# A nanobody against a YbaB/EbfC family protein

A helical methionine, surrounded by aromatic rings from the starting nanobody, marks this site on the YbaB/EbfC family nucleoid-associated protein of a Saprospiraceae bacterium. All structures and binding outcomes here are computed predictions, not measurements.

Target: MIDQLFGNLEEQQKQMKENLRKIPVTVQSADGAISIEMNAAREIRNVSISESALEENGVEYVEDILVTLLNEAMDKVQIEESNAMQTQMQQLLPGGLGGLSSLFK

Starting binder: EVQLVESGGGLVQAGGSLRLSCVASGIGYGLFFMAWYRQPPGNERDWVATILNDETLYADSVKGRFTVSRDNAKNTLYLQMNSLEPEDTATYYCWDIWRNIWGQGTLVTVSS

Modelled complex:
Amino acid sequence: MIDQLFGNLEEQQKQMKENLRKIPVTVQSADGAISIEMNAAREIRNVSISESALEENGVEYVEDILVTLLNEAMDKVQIEESNAMQTQMQQLLPGGLGGLSSLFK
Amino acid sequence: EVQLVESGGGLVQAGGSLRLSCVASGIGYGLFFMAWYRQPPGNERDWVATILNDETLYADSVKGRFTVSRDNAKNTLYLQMNSLEPEDTATYYCWDIWRNIWGQGTLVTVSS
């Protein structure tokens, strides 16, 4: 059943992770002073905090913004994961899911 | 390491309803390719329902009575079971097809 649906599952999982690595996810504060750059495979590439953001607002402000940005990034990652899964399913099952119930028994 | 834990099973009278949950822990991304199976006492494991991304499939015996759904924010798969019959008595398992991982099961007993 798994082979009929996905073929080589380990290779499909590897391909999915590689595809997700190619999708950038960037979030930033409204003024761009605090930013996070990562990919949809959840690999963080850079965190940037301007000196002025820290000096003018202090650590608690920067921490609060980072929490907000991290949560936004995870939401975007989840969307990209769903899109990537849908794309991979369409490549494996170009006719869609119709009539596949017999594969699960 | 990803683990699946089913809950919500119990004793219910025929005609009643139950909602099963399957909570995943240790997941790096959501529950996109999932299924519910059940094993009646002394019998083989039978397919119940499958969700592949946003598409759902149901075994004929449960169609119209059972609904599978997913909440990826909570890493939880659900099975809403309505109009339960004694023949629905089984241990219910969730299966993460993509990761090839099964839960330990939750027992549902439907009394007449």

Numbering is sequential along each chain, with no antibody scheme. The methionine is target M85, touched by binder Y29, F32 and F33 in CDR1 and W98 in CDR3. Target F104, on a loop, meets CDR2, CDR3 and the framework. Each step modifies the best design so far, called the template.

## CDR1 and CDR2 along the helices

Step 1, G28Y in CDR1, leaves predicted affinity about level and the template unchanged. Both residues hydrogen-bond to target R42 through the backbone, and the added ring finds no partner.

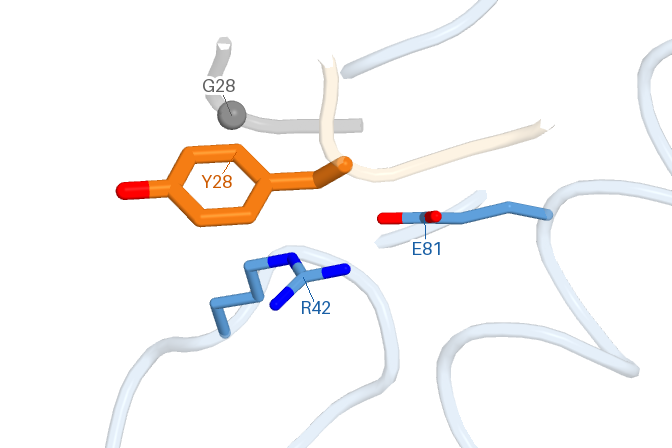
G28Y near target R42 and E81, with the old side chain gray, the new one orange and target residues blue. Each close-up shows one of several predicted models, with close polar atoms joined by dashes; only those that persist from model to model count as bonds in the text.

Step 2, N53R in CDR2, is disfavored by the calculation. Arginine trades a hydrogen bond to target S82 for bonds to N83 and Q86, while CDR3 loses contacts with target M1 and I2. The longer side chain may shift the binder's seating.

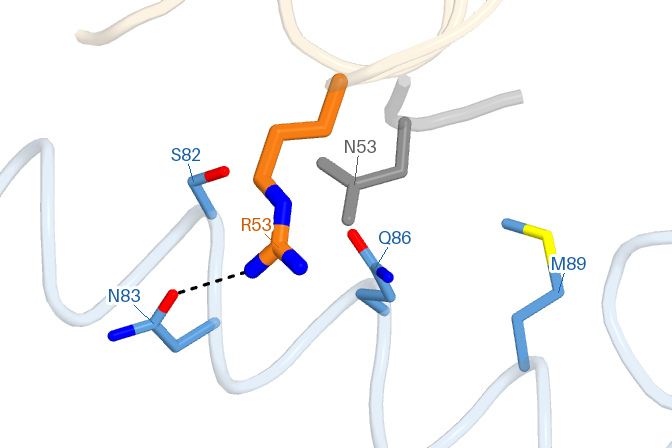
N53R with target S82, N83, Q86 and M89.

With F32Y+E55L in step 3, predicted affinity rises, and the pair enters the template. Binder Y32 keeps the ring against target E81, S82 and M85, adding hydrogen bonds to E81 and the Q78 backbone. In CDR2, L55 reaches target M89 as well as L97, a nonpolar surface that should suit leucine better than glutamate. Either replacement could be responsible.

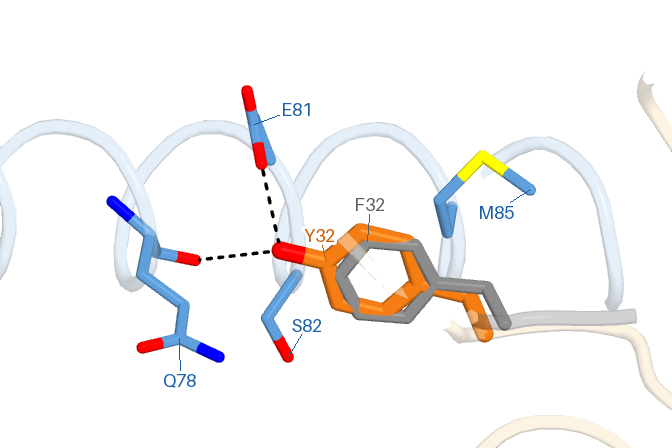
F32Y with target Q78, E81, S82 and M85.

Step 4 tries N53D, and the modelled interface deteriorates. In this template the asparagine lies against target M85 and M89 and hydrogen-bonds to Q86 and the M85 backbone. Aspartate retains only the Q86 bond, perhaps because a charge sits poorly beside methionines.

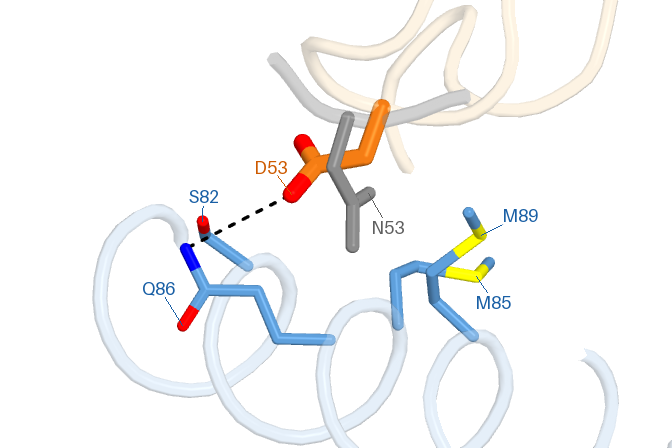
N53D with target S82, M85, Q86 and M89.

The calculation is indifferent to step 5, L57I in CDR2, so leucine stays. Both isomers rest against target L100 and F104, and the branch point seems unimportant.

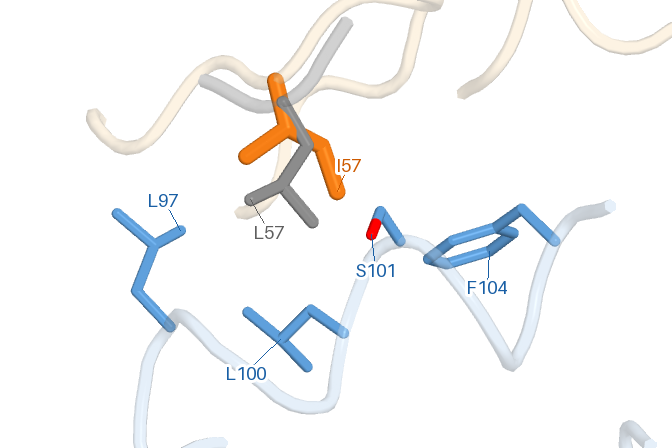
L57I with target L97, L100, S101 and F104.

## CDR1 and the other loops

Step 6 introduces G28D, and the modelled interface improves. In place of glycine's backbone bond to target R42, aspartate forms a salt bridge with target K17, and binder Y29 settles against target M16 and K17. Charge pairing is the likely benefit, and D28 is carried forward.

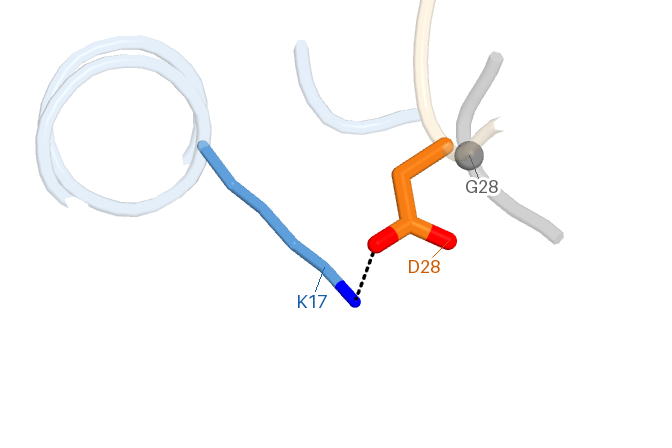
G28D with target K17, the old binder laid onto the new pose.

Step 7, Y29T+T50V, is strongly disfavored by the calculation. In the template, Y29 spans target M16, K17, L20, E81 and M85, while T50 in CDR2 touches target F104. The variant cannot be placed reliably, so its contacts are unknown. Losing the broad ring is a plausible cost, but the replacements are not separated.

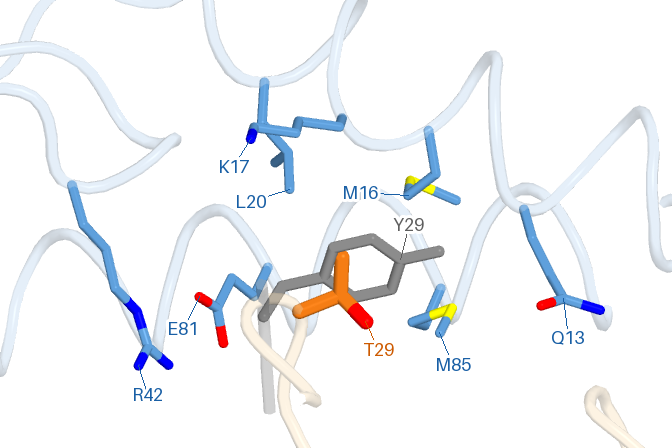
Y29T laid onto the earlier design's pose, with target Q13, M16, K17, L20, R42, E81 and M85.

For G30K+I97V, step 8, predicted affinity falls. In CDR1, lysine touches target Q78 but gives up glycine's backbone bond to E81, and the salt bridge to target K17 disappears. In CDR3, the shorter valine keeps target F104 but loses I2 and F6. Both replacements may contribute.

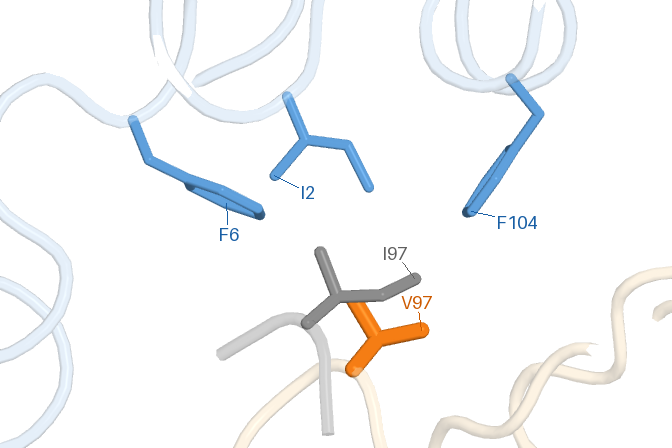
I97V with target I2, F6 and F104.

Step 9 makes Y32R, and predicted affinity falls steeply. No dependable binding geometry emerges. Although target E81 offers an opposite charge, flexible arginine probably cannot stand in for a ring lying across E81, S82 and M85.

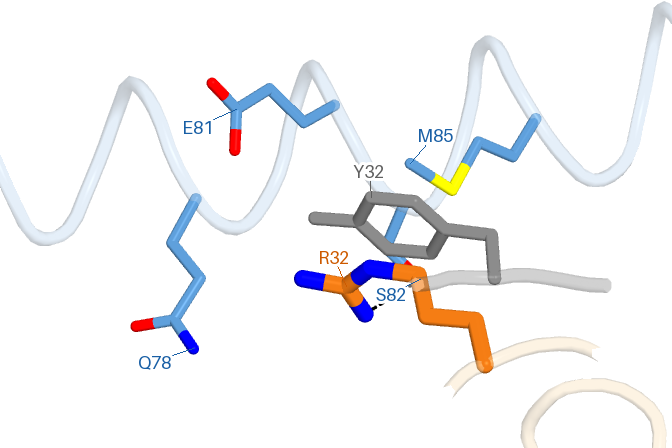
Y32R with target Q78, E81, S82 and M85.

## CDR2 and the target's C-terminal region

L57E, step 10, is favored by the calculation and joins the template. Glutamate keeps target L100 and exchanges F104 for S101. Meanwhile binder F33 picks up target L100 and F104, and binder L52 gains target M85. No new salt bridge appears, so the benefit may come from this repacking.

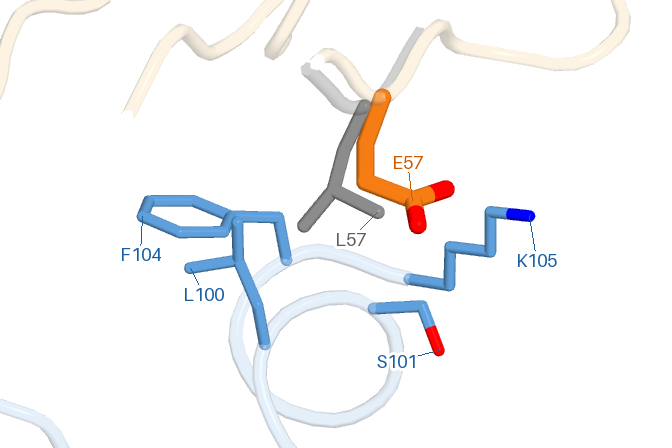
L57E with target L100, S101, F104 and K105.

Step 11 combines T50F+N53Q, and the modelled interface deteriorates sharply. Phenylalanine extends threonine's contact with target F104 to L100 and S101, while glutamine stays on target S82 and adds a bond to Q86. Binder L52, however, loses target M85 and L100. Crowding is possible, though neither replacement can be blamed alone.

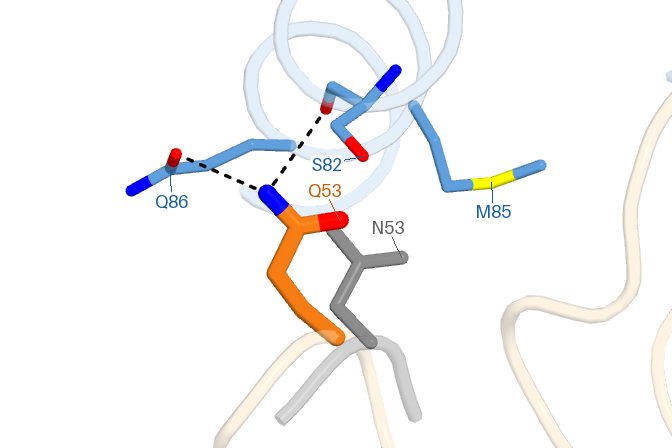
N53Q with target S82, M85 and Q86.

## Around target E81 and M85

With D28Y+Y32F in step 12, predicted affinity falls. Binder Y28 has no stable contact to replace the salt bridge to target K17. Binder F32 keeps the ring's packing but lacks the hydroxyl that bonds to target Q78 and E81. These polar losses probably matter, in unknown proportion.

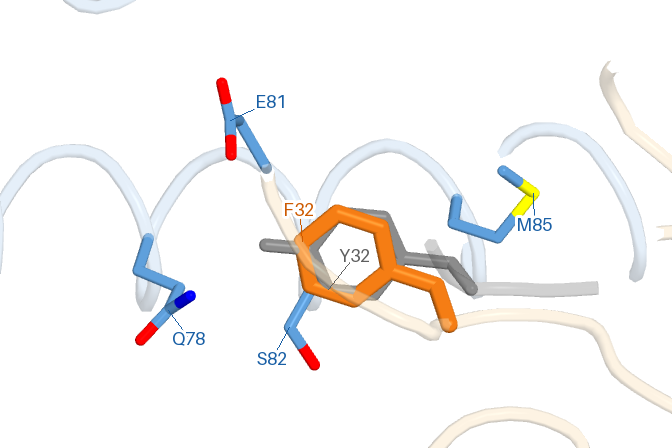
Y32F with target Q78, E81, S82 and M85.

Step 13 is Y29F, and predicted affinity rises. Tyrosine in this template touches target M16 and E81, whereas phenylalanine also reaches L20 and M85. Binder D28 adds a backbone bond to target R42. Without its hydroxyl, the ring apparently fits better among the nonpolar side chains, and F29 is kept.

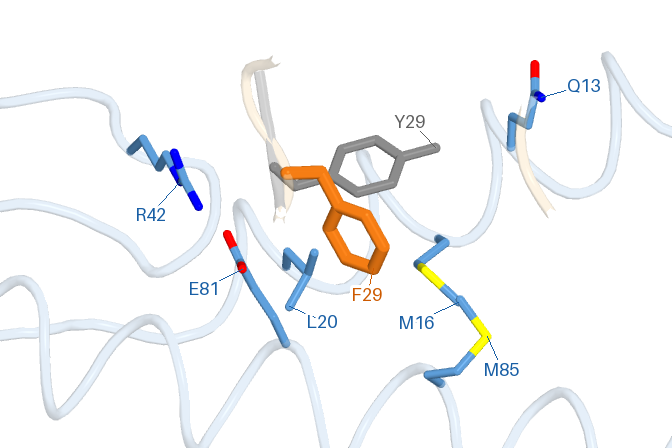
Y29F with target Q13, M16, L20, R42, E81 and M85.

N53I in step 14 leaves the modelled interface about as good as before, and the template stands. Hydrogen bonds to target S82 give way to packing against M85 and Q86, seemingly an even exchange.

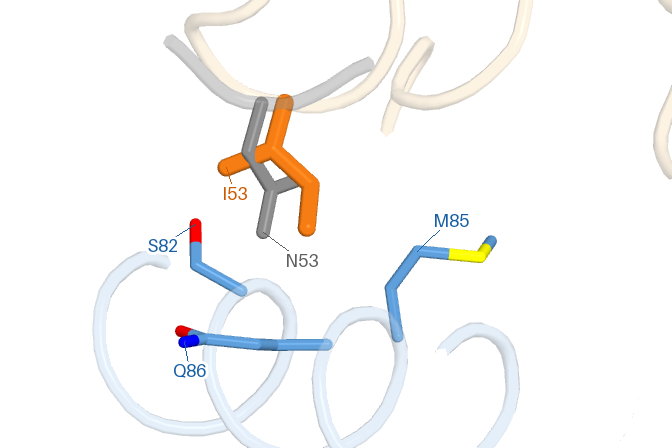
N53I with target S82, M85 and Q86.

Step 15, G30R, is heavily disfavored by the calculation. Arginine only grazes target Q78, and glycine's backbone bond to E81 is lost. So are the salt bridge to target K17 and the bond from binder Y32 to target Q78. As in the variant carrying G30K, a long cationic side chain seems to unsettle CDR1.

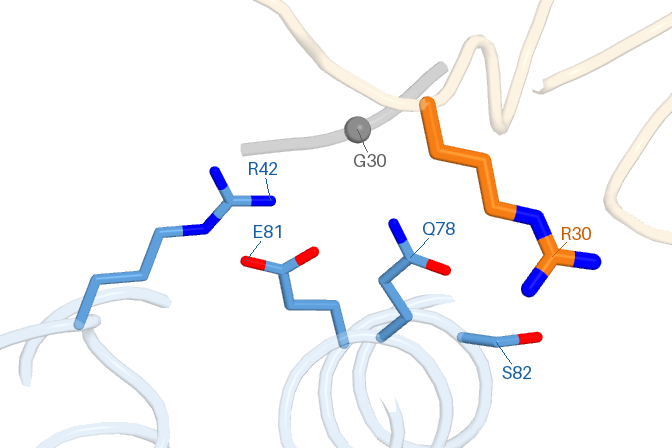
G30R with target R42, Q78, E81 and S82.

After F33G, step 16, the modelled interface deteriorates greatly. The phenylalanine bridges target F6, M85, M89, L100 and F104, while glycine holds no lasting contact. Removing the ring presumably hollows out the hydrophobic core of the interface.

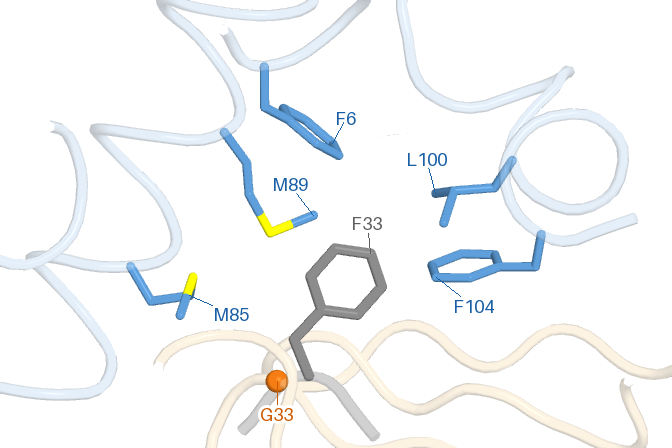
F33G with target F6, M85, M89, L100 and F104.

Step 17 puts W98Y in CDR3, and predicted affinity holds steady, so tryptophan remains. The smaller ring loses target F6, L9 and M16, but keeps Q13, M85, Q88 and M89. New hydrogen bonds to target Q88 and the Q12 backbone may compensate.

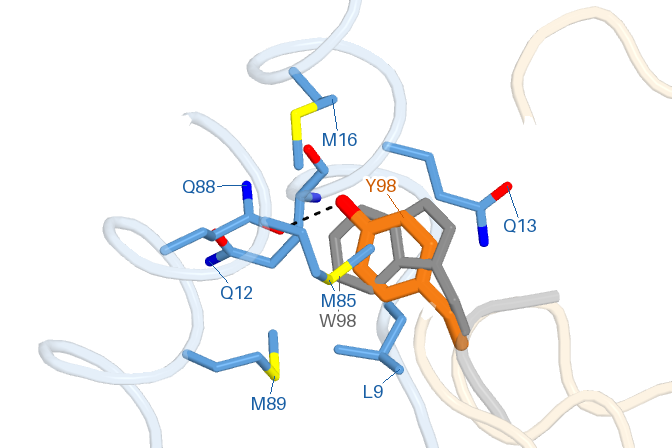
W98Y with target L9, Q12, Q13, M16, M85, Q88 and M89.

Y32W, step 18, is neither favored nor disfavored by the calculation and is not adopted. Tryptophan covers target E81, S82 and M85 and still bonds to E81, with packing against Q78 replacing the backbone bond. Either aromatic hydrogen-bond donor appears to serve.

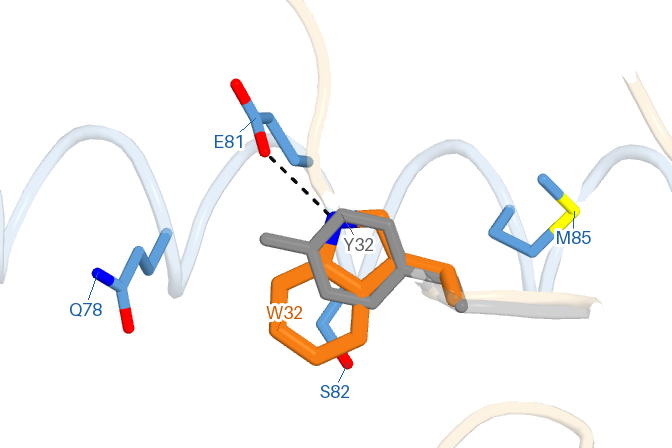
Y32W with target Q78, E81, S82 and M85.

## The whole interface

The best design carries G28D+Y29F+F32Y+E55L+L57E. Its interface is modelled with confidence, and its predicted affinity is far above that of the starting binder.

Final binder: EVQLVESGGGLVQAGGSLRLSCVASGIDFGLYFMAWYRQPPGNERDWVATILNDLTEYADSVKGRFTVSRDNAKNTLYLQMNSLEPEDTATYYCWDIWRNIWGQGTLVTVSS

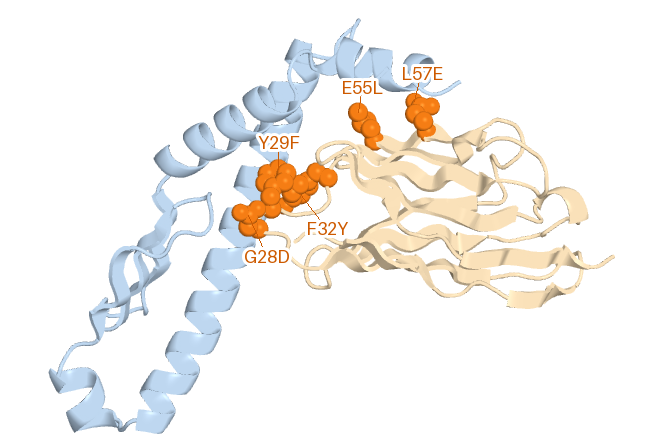
The final complex, with the target pale blue, the binder pale orange and side chains that differ from the start as orange spheres.

The predictions favor an aromatic cluster around target M85. On the binder, that means phenylalanine at 29 and 33, a ring that can donate a hydrogen bond at 32, and tryptophan or tyrosine at 98. Beside the cluster, they favor aspartate at 28 to pair with target K17, and glycine at 30, whose backbone meets target E81.

Toward the target's C-terminus, the favored binder has glutamate at 57, together with T50, L55 and I97, although those last three positions are tested only in paired replacements. Binder position 53 accepts asparagine or isoleucine, but fares worse with arginine or aspartate.

The calculation disfavors removing the ring at binder position 32 or 33, placing a long basic residue at 30, and enlarging 50 and 53 together. Extra contacts at one position do not ensure a better prediction, especially when neighboring residues lose theirs.